The surface this binder covers is a fairly shallow-sounding mix of parts: short strands bearing aromatic side chains, a glycine and a proline, bordered by loops with small polar and aliphatic residues. It belongs to a DUF6355 family natural product biosynthesis protein from Allokutzneria, and the binder is a 114-residue nanobody. All structures and binding effects here are computed, not observed.

Target sequence: MRSSLKAAVTIATAVAAGAILTTTASAAPQSLSADLPYPCGHHTNNGSAYYGHCGPTDIRIRADYVSGGYTHYCVRANSNSFVGPTSVIRWSQYVDTNVSPQCHWLNPLR

Starting nanobody: QVQLQESGGGLVQAGGSLRLSCAASGSTSGIDFMGWYRQAPGKQREFVAISDLELGFYAGSVKGRFTISRDNAKNTVYLQMNSLEPEDTAVYYCNVYKGPTQYWGQGTQVTVSA

Computed backbone of the complex, before any changes:
């Protein structure tokens, strides 16, 4: 039986509203905005790395390996995609809009 | 549901070799990553090796000694463990990612005697 950790309800709304905006948004910080169903940019949960794409166009991202080096993926507009295990993926970030059918497309979560 | 069946563990002398296998069955379409973690007594579970469809990735402590490979048609991952050291003694767990969802085997014991 997994213990249900109590949510710190009192913190969520005030802190999220105040902290989120950044000047350069190629990968947004962890967002607590109620407008988005997922954080924009690279985020992790339970050993999995994701890229939340909050923009209206398909894009290319770079995923950096923990071991060094990197690869590229394409993600659909307005999607949240699993990138890989955190044992493999250290980070991911926006590159550009140069997508193609031959790109390695990530499947959106749904 | 994905079910994982591990095999190949056992007792071996230092310098020896073992080959672990893990076969996935059930709803296996969409498996992205297959790999291995290990847990020695009194320690946290630690990453050993993982493979996507093409490449293998290794913890520093095993690089050069262990080789991960997959038979994607059989949904099976292998861990060839060479030049085994007593520090490699642990329960080895198969781990599979189907998207972000993880599945774990029950573990197989590897014991390396000095």
């Amino acid at each position: 039986m997994r213990s249900s950790l109590k949510a710190a309800v009192t913190i969520a709304t005030a802190v999220a509203a105040g902290a989120i905006l950044t000047t350069t948004a190629s990968a947004a910080p962890q967002s607590l905005s109620a407008d988005l169903p997922y954080p924009c940019g690279h985020h992790t949960n339970n050993g999995s790395a994701y890229y939340g794409h909050c923009g209206p166009t398909d894009i290319r991202i770079r995923a950096d390996y923990v071991s060094g080096g990197y690869t590229h993926y394409c993600v659909r507009a307005n999607s949240n995609s699993f990138v890989g295990p955190t044992s493999v993926i250290r980070w991911s970030q926006y590159v550009d809009t140069n997508v193609s059918p031959q790109c390695h497309w990530l499947n959106p979560l749904r | 549901q994905v079910q994982l069946q591990e095999s190949g563990g056992g007792l071996v002398q230092a310098g020896g070799s073992l080959r672990l296998s893990c076969a996935a069955s059930g709803s296996t379409s969409g498996i992205d990553f297959m790999g291995w973690y290990r847990q020695a007594p009194g320690k946290q579970r630690e990453f050993v090796a993982i493979s996507d469809l093409e490449l293998g990735f290794y913890a520093g402590s095993v690089k050069g000694r262990f080789t991960i490979s997959r038979d994607n048609a059989k949904n099976t991952v292998y861990l060839q463990m060479n030049s085994l050291e007593p520090e490699d003694t642990a329960v080895y767990y198969c781990n599979v990612y189907k998207g972000p969802t993880q599945y774990w085997g029950q573990g197989t014991q590897v014991t390396v005697s000095a």

Numbering runs sequentially along each chain, without an antibody scheme. At the start, the binder's Phe33 in CDR1 lies across the target's Phe82, Gly84, Pro85 and Val88. From CDR2, Ile50 rests on target Pro85, and Phe57 on target Tyr65 and Val88. In CDR3, Tyr97 meets target Phe82 and Pro85 and hydrogen-bonds to the backbone of target Gly47. Binder Pro100 sits against target Tyr50, Phe82 and Leu109, while binder Gln102 bonds to the backbone of target Asn46. Framework Tyr37 and Phe47 both reach target Ser87. Each variant is made from the parent, meaning the best design so far, and compared with it.

Variant I50Y lowers predicted affinity relative to the parent. The binder's Ile50 lies on target Pro85, and with tyrosine there the complex cannot be placed reliably. A long, rigid ring may not fit where the compact branched chain does. The starting design remains the parent.

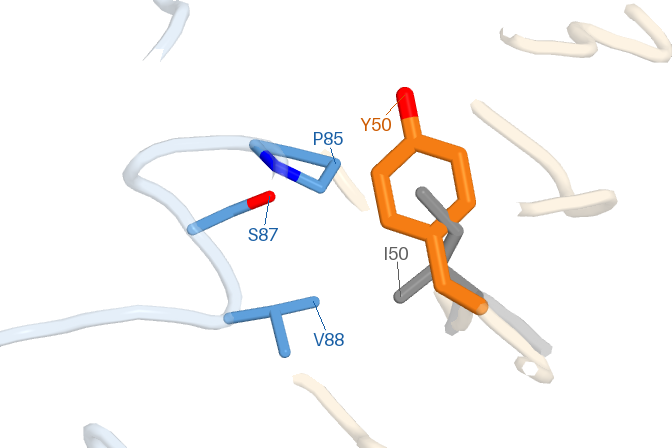
I50Y near target Pro85, Ser87 and Val88, with the old side chain in gray, the new one in orange and target residues in blue. In every panel, a dashed line is a polar contact in that particular model; the discussion ignores those that don't recur across predictions.

Versus the parent, F57V+Y97F is predicted to bind worse. One swap removes the CDR2 ring that covers target Tyr65 and Val88, and the other removes the CDR3 hydroxyl, the likely partner of the target's Gly47 backbone. No dependable pose emerges, and either change could be responsible. Neither is kept.

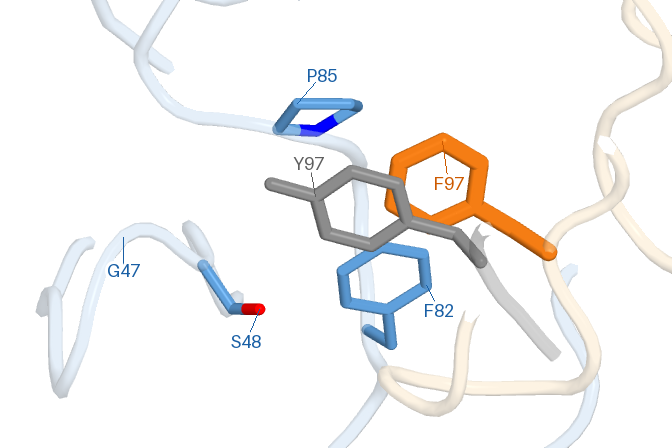
The Y97F swap with target Gly47, Ser48, Phe82 and Pro85.

For F57M, the computed call on binding is unfavorable. Methionine is still hydrophobic, but it offers target Tyr65 and Val88 a flexible chain in place of a flat face. The binding mode becomes uncertain, which hints that greasiness alone is not enough here, and Phe57 stays.

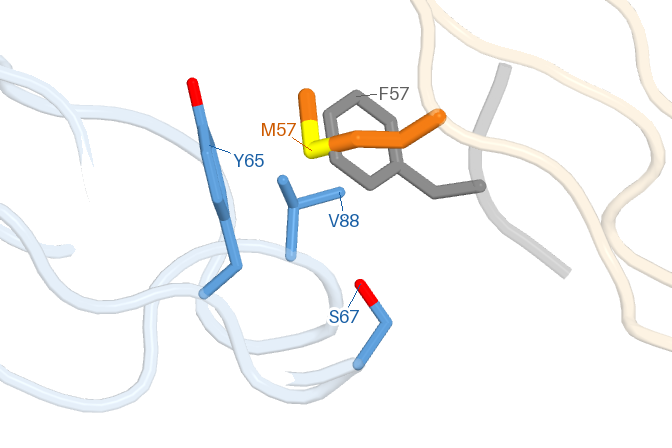
F57M beside target Tyr65, Ser67 and Val88.

As for F57L, predicted binding suffers badly. Leucine also leaves the binder without a well-defined placement. Valine, methionine and leucine all lack the ring, so the simplest inference is that the target's Tyr65 and Val88 favor an aromatic partner. The parent is unchanged.

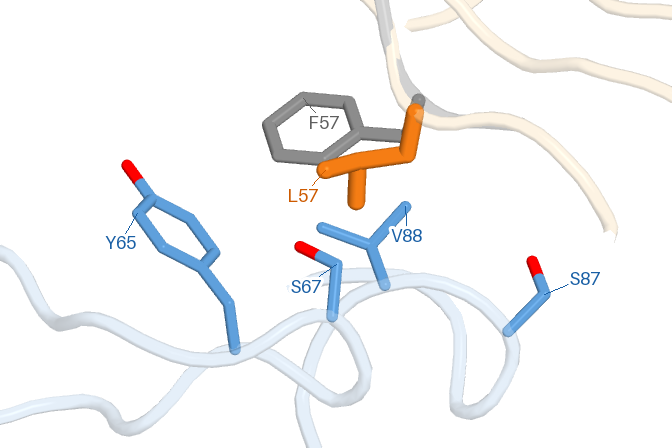
F57L laid onto the earlier design's pose, near target Tyr65, Ser67, Ser87 and Val88.

With F33W+Y97W, the binder is expected to grip the target better. Its Trp33 covers the same target residues as the phenylalanine did: Phe82, Gly84, Pro85 and Val88. Binder Trp97 gives up the hydrogen bond to target Gly47 but lies against Gly47 and Ser48, while retaining Phe82 and Pro85. Broad indoles plausibly suit a patch where glycine leaves the backbone exposed beside a proline ring, though this variant cannot apportion the gain. Both swaps enter the parent.

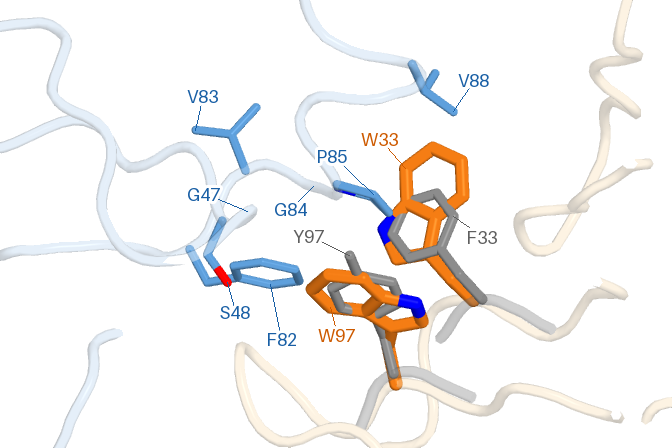
F33W+Y97W with target Gly47, Ser48, the Phe82 to Pro85 stretch and Val88.

Variant D52Q raises predicted affinity over the parent. Asp52 in CDR2 has no lasting contact, whereas glutamine rests against target Tyr73 and hydrogen-bonds to it. The extra methylene and neutral amide probably supply both the reach and a suitable partner for the phenol. Elsewhere, binder Trp33 picks up target Ile89 and binder Leu53 picks up target His104, while Trp97 leaves target Ser48. Gln52 is carried forward.

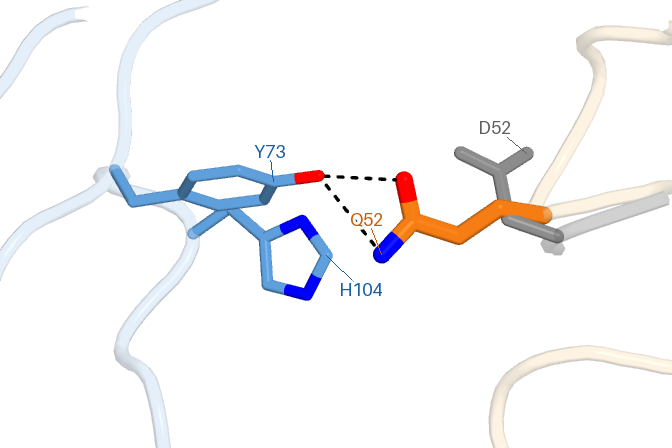
D52Q with target Tyr73 and His104.

Against this parent, G99D is modelled as binding worse. Gly99 in CDR3 only grazes target Phe82. The aspartate reaches target Asn107, but binder Pro100 comes off target Tyr50 and Phe82, and binder Trp97 off target Pro85. The new contact seems a poor exchange for that hydrophobic packing, so the glycine stays.

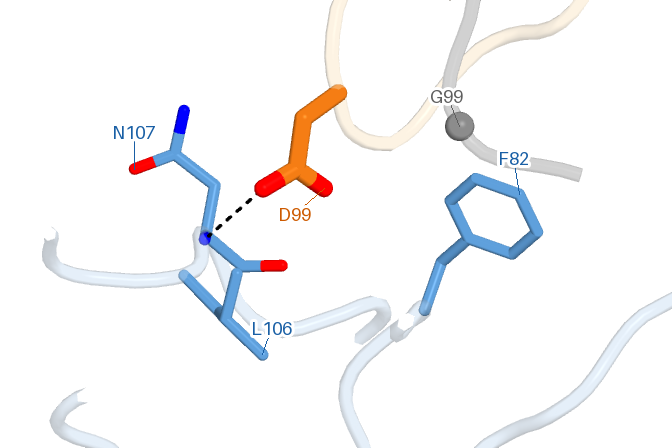
G99D near target Phe82, Leu106 and Asn107.

The predicted verdict on D32E+F57W is unfavorable. In CDR1, glutamate turns the aspartate's glancing contact with target His104 into a hydrogen bond, and binder Trp57 still lies on target Tyr65 and Val88. These contacts do not explain the decline, nor can it be assigned to one swap. Both are dropped.

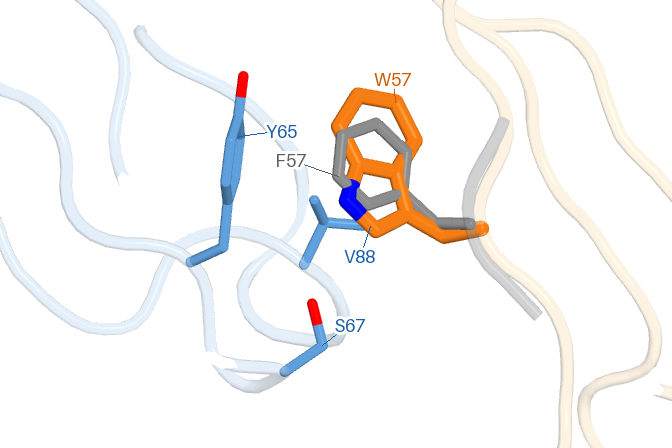
The F57W swap against target Tyr65, Ser67 and Val88.

When the swap is G99A, computed binding suffers. Alanine merely brushes target Asn107, yet binder Pro100 again loses target Tyr50 and Phe82. Since a methyl group does this too, the aspartate's charge is probably not the main problem. The loop may need glycine's small size or backbone freedom to seat the proline, and Gly99 is retained.

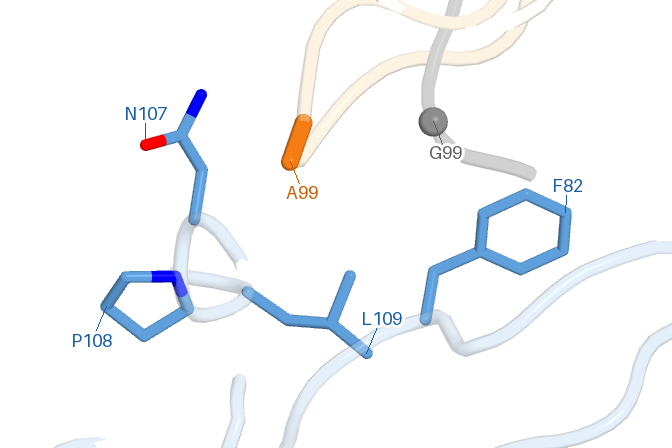
G99A near target Phe82, Asn107, Pro108 and Leu109.

With W33V, the binder is predicted to grip the target far worse. Its Trp33 spans target Phe82, Gly84, Pro85, Val88 and Ile89, much more surface than valine can cover, and no trustworthy pose remains. The ring looks like a central anchor and stays in the parent.

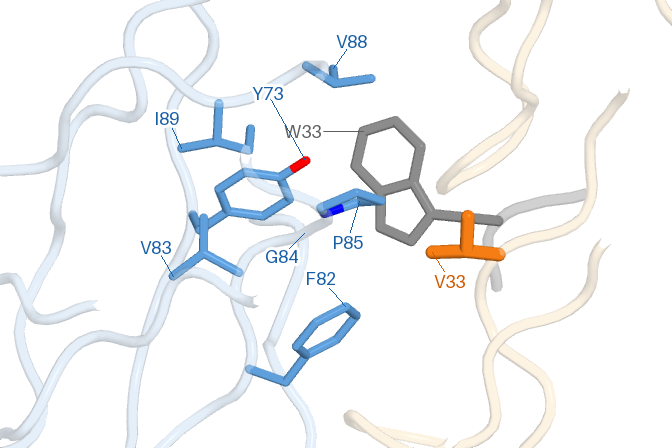
W33V with target Tyr73, Phe82 to Pro85, Val88 and Ile89.

Variant D32L decreases predicted affinity relative to the parent. Leucine makes no stable contact where binder Asp32 skims target His104. The binder's Trp33 loses target Ile89 and its Leu53 loses His104, while on the CDR3 side Trp97 gains target Gly47 and Ser48, and the Pro100 backbone bonds to Ser48. Asp32 may help position its neighbors indirectly, and it is kept.

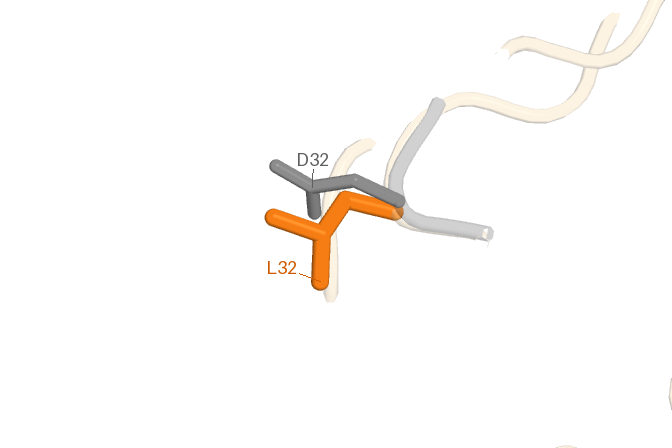
D32L, with the old binder laid onto the new pose and no target residue close enough to draw.

Versus the parent, W33V+I50L is expected to bind far worse. The pose shifts, and binder Val33 holds only target Pro85. Binder Leu50 settles onto target Pro85 and Val88, which Ile50 only skirts in this parent, but that does not rescue the design. W33V alone is already very costly, so this says little about leucine itself. Neither swap survives.

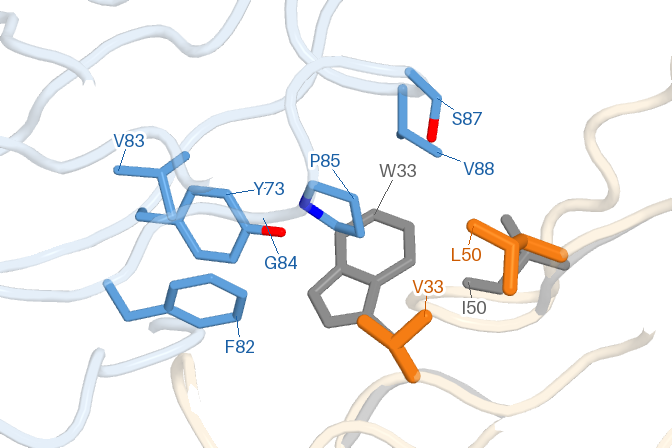
W33V+I50L with target Tyr73, Phe82 to Pro85, Ser87 and Val88.

For W33I+F57L, the computed call is strongly unfavorable. Aliphatic chains replace the binder rings that share target Val88, and the complex has no convincing arrangement. F57L does heavy damage alone in the starting design, so isoleucine's share is unclear, though the result fits a need for aromatics at both positions. The parent stands.

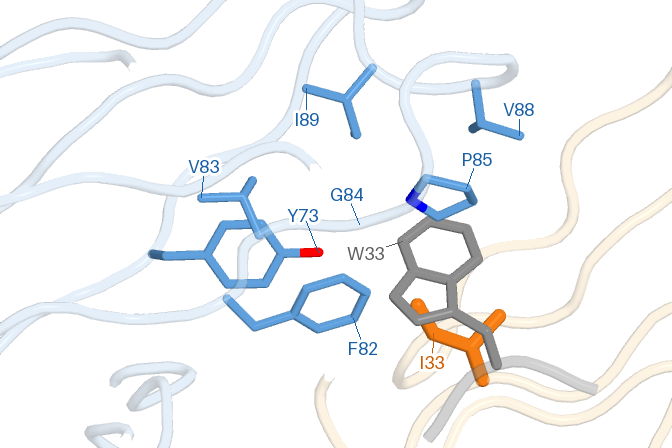
The W33I swap with target Tyr73, Phe82 to Pro85, Val88 and Ile89.

In the case of S29F, predicted binding improves greatly. Neither serine nor phenylalanine at this CDR1 position holds a steady contact with the target. What changes is that nearby binder Ile31 now nestles against target Tyr73 and Leu106, while binder Trp33 lets go of target Phe82. The phenylalanine may reshape or brace the loop so that Ile31 meets those hydrophobic side chains, but that is inference. This becomes the parent.

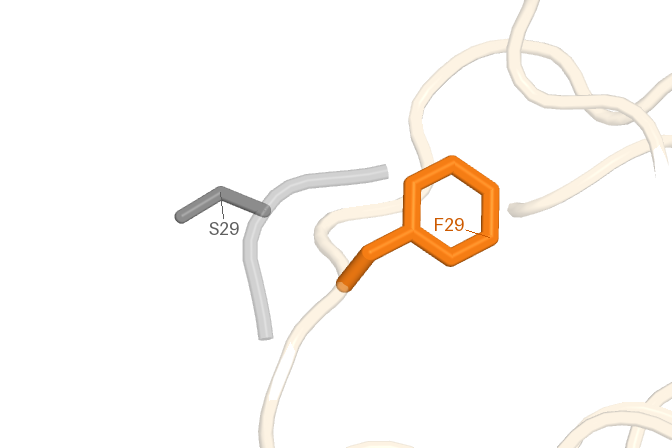
S29F, with the old binder laid onto the new pose and no target residue near enough to show.

With P100V, the modelled grip on the target is worse. Valine in CDR3 keeps target Tyr50 and Phe82 but misses Leu109. Proline's ring both stacks well on aromatics and restrains the backbone, and losing either property could matter. Pro100 stays.

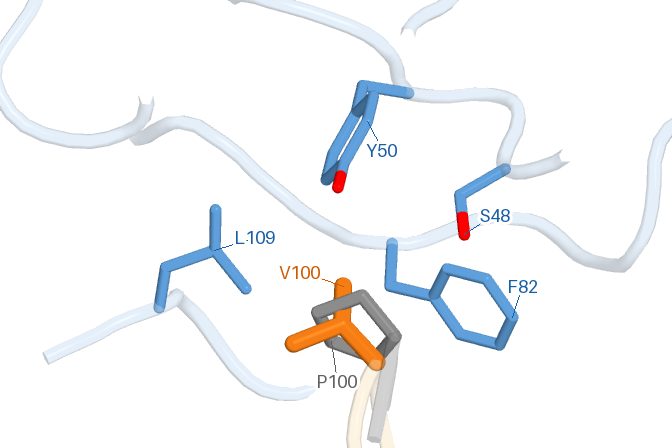
P100V with target Ser48, Tyr50, Phe82 and Leu109.

Variant W97Y about matches the parent in predicted affinity. Either ring at this CDR3 position lies on target Phe82 and Pro85, so the indole's extra area seems unnecessary. That points to Trp33 as the likelier source of the earlier gain from F33W+Y97W, although the background has since changed. The parent keeps Trp97.

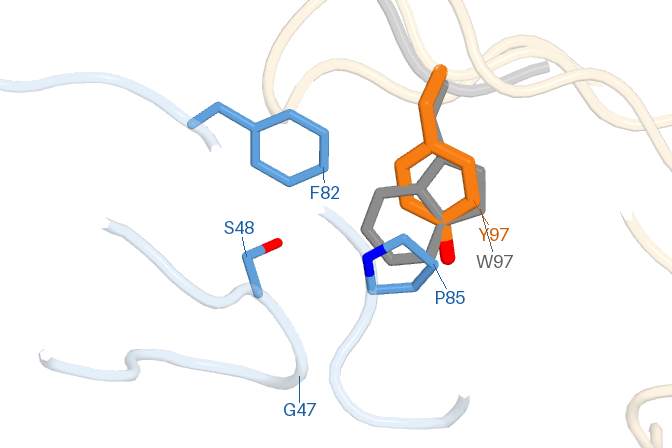
W97Y with target Gly47, Ser48, Phe82 and Pro85.

Compared with the parent, G99Y is predicted to bind far worse. The binder's new tyrosine takes over target Tyr50, Phe82 and Leu109, exactly the residues that binder Pro100 now loses. As with aspartate and alanine, a side chain here unseats the proline, and even an aromatic stand-in apparently cannot compensate. Gly99 remains.

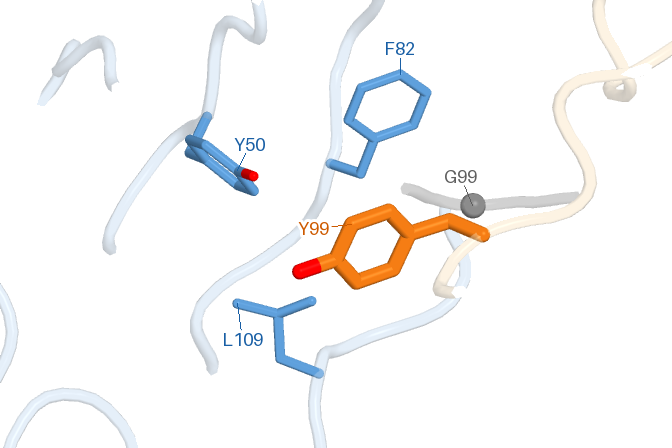
G99Y near target Tyr50, Phe82 and Leu109, with the old binder laid onto the new pose.

The computed assessment of W33R+Q52L is strongly unfavorable. In this parent, Trp33 hydrogen-bonds to the backbone of target Val83 and covers target Gly84, Pro85, Val88 and Ile89. Arginine brings a charge to that largely nonpolar patch, while leucine cannot make Gln52's bond to target Tyr73. No reliable pose is found, the two effects cannot be separated, and both swaps are discarded.

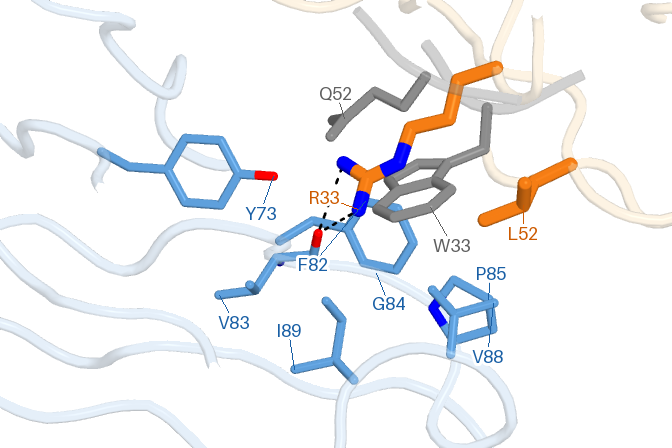
W33R+Q52L with target Tyr73, Phe82 to Pro85, Val88 and Ile89.

With L55V+W97Y, predicted binding is essentially unaffected. Leucine and valine at binder position 55 in CDR2 both just brush target Tyr65, and binder Tyr97 again preserves the packing on target Phe82 and Pro85. Position 55 seems peripheral enough to tolerate the trim. The parent is retained.

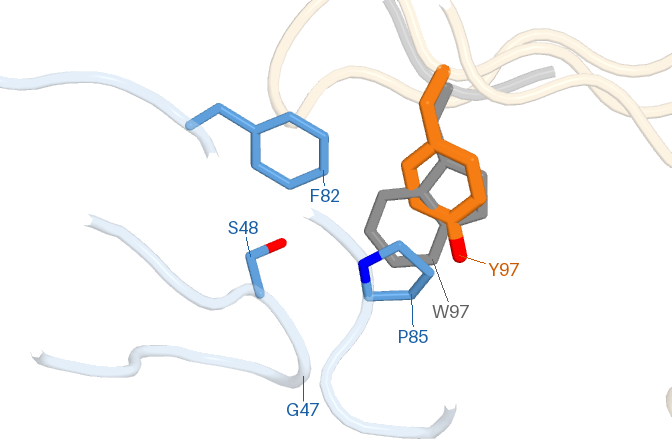
The W97Y swap alongside target Gly47, Ser48, Phe82 and Pro85.

The best design overall carries S29F+F33W+D52Q+Y97W. It is predicted to bind far better than the start, and its interface is modelled with confidence.

Final nanobody: QVQLQESGGGLVQAGGSLRLSCAASGSTFGIDWMGWYRQAPGKQREFVAISQLELGFYAGSVKGRFTISRDNAKNTVYLQMNSLEPEDTAVYYCNVWKGPTQYWGQGTQVTVSA

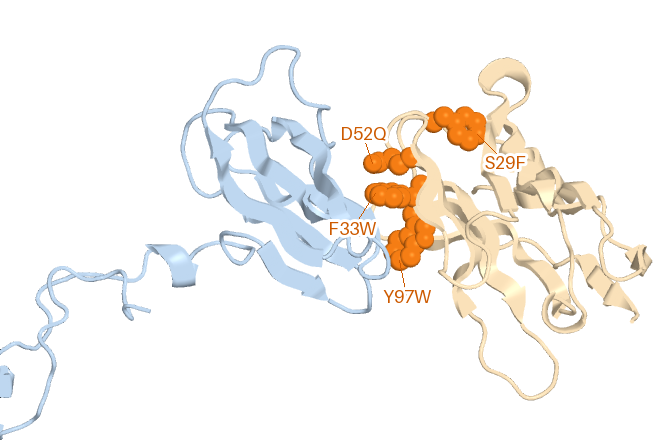
The whole final complex, target in pale blue and binder in pale orange, with side chains that differ from the start as orange spheres.

What the predictions favor on this target is an aromatic center with well-placed loops around it. Binder position 33 does best with tryptophan, covering target Gly84, Pro85, Val88 and Ile89 and bonding to the Val83 backbone. Position 57 favors phenylalanine against target Tyr65 and Val88, and position 97 takes either tryptophan or tyrosine over target Phe82 and Pro85. Glutamine at binder position 52 suits target Tyr73, with binder Leu53 resting on target His104. Phenylalanine at binder position 29 appears to help indirectly, accompanying the packing of Ile31 on target Tyr73 and Leu106. In CDR3, Gly99 and Pro100 are best kept as a pair, with the proline on target Tyr50, Phe82 and Leu109.

The predictions argue against nonaromatic residues at binder positions 33 and 57, tyrosine at 50, leucine at 32 and any of the side chains tried at 99. They also discourage adding a contact at the rim when it pulls an established hydrophobic residue off the target.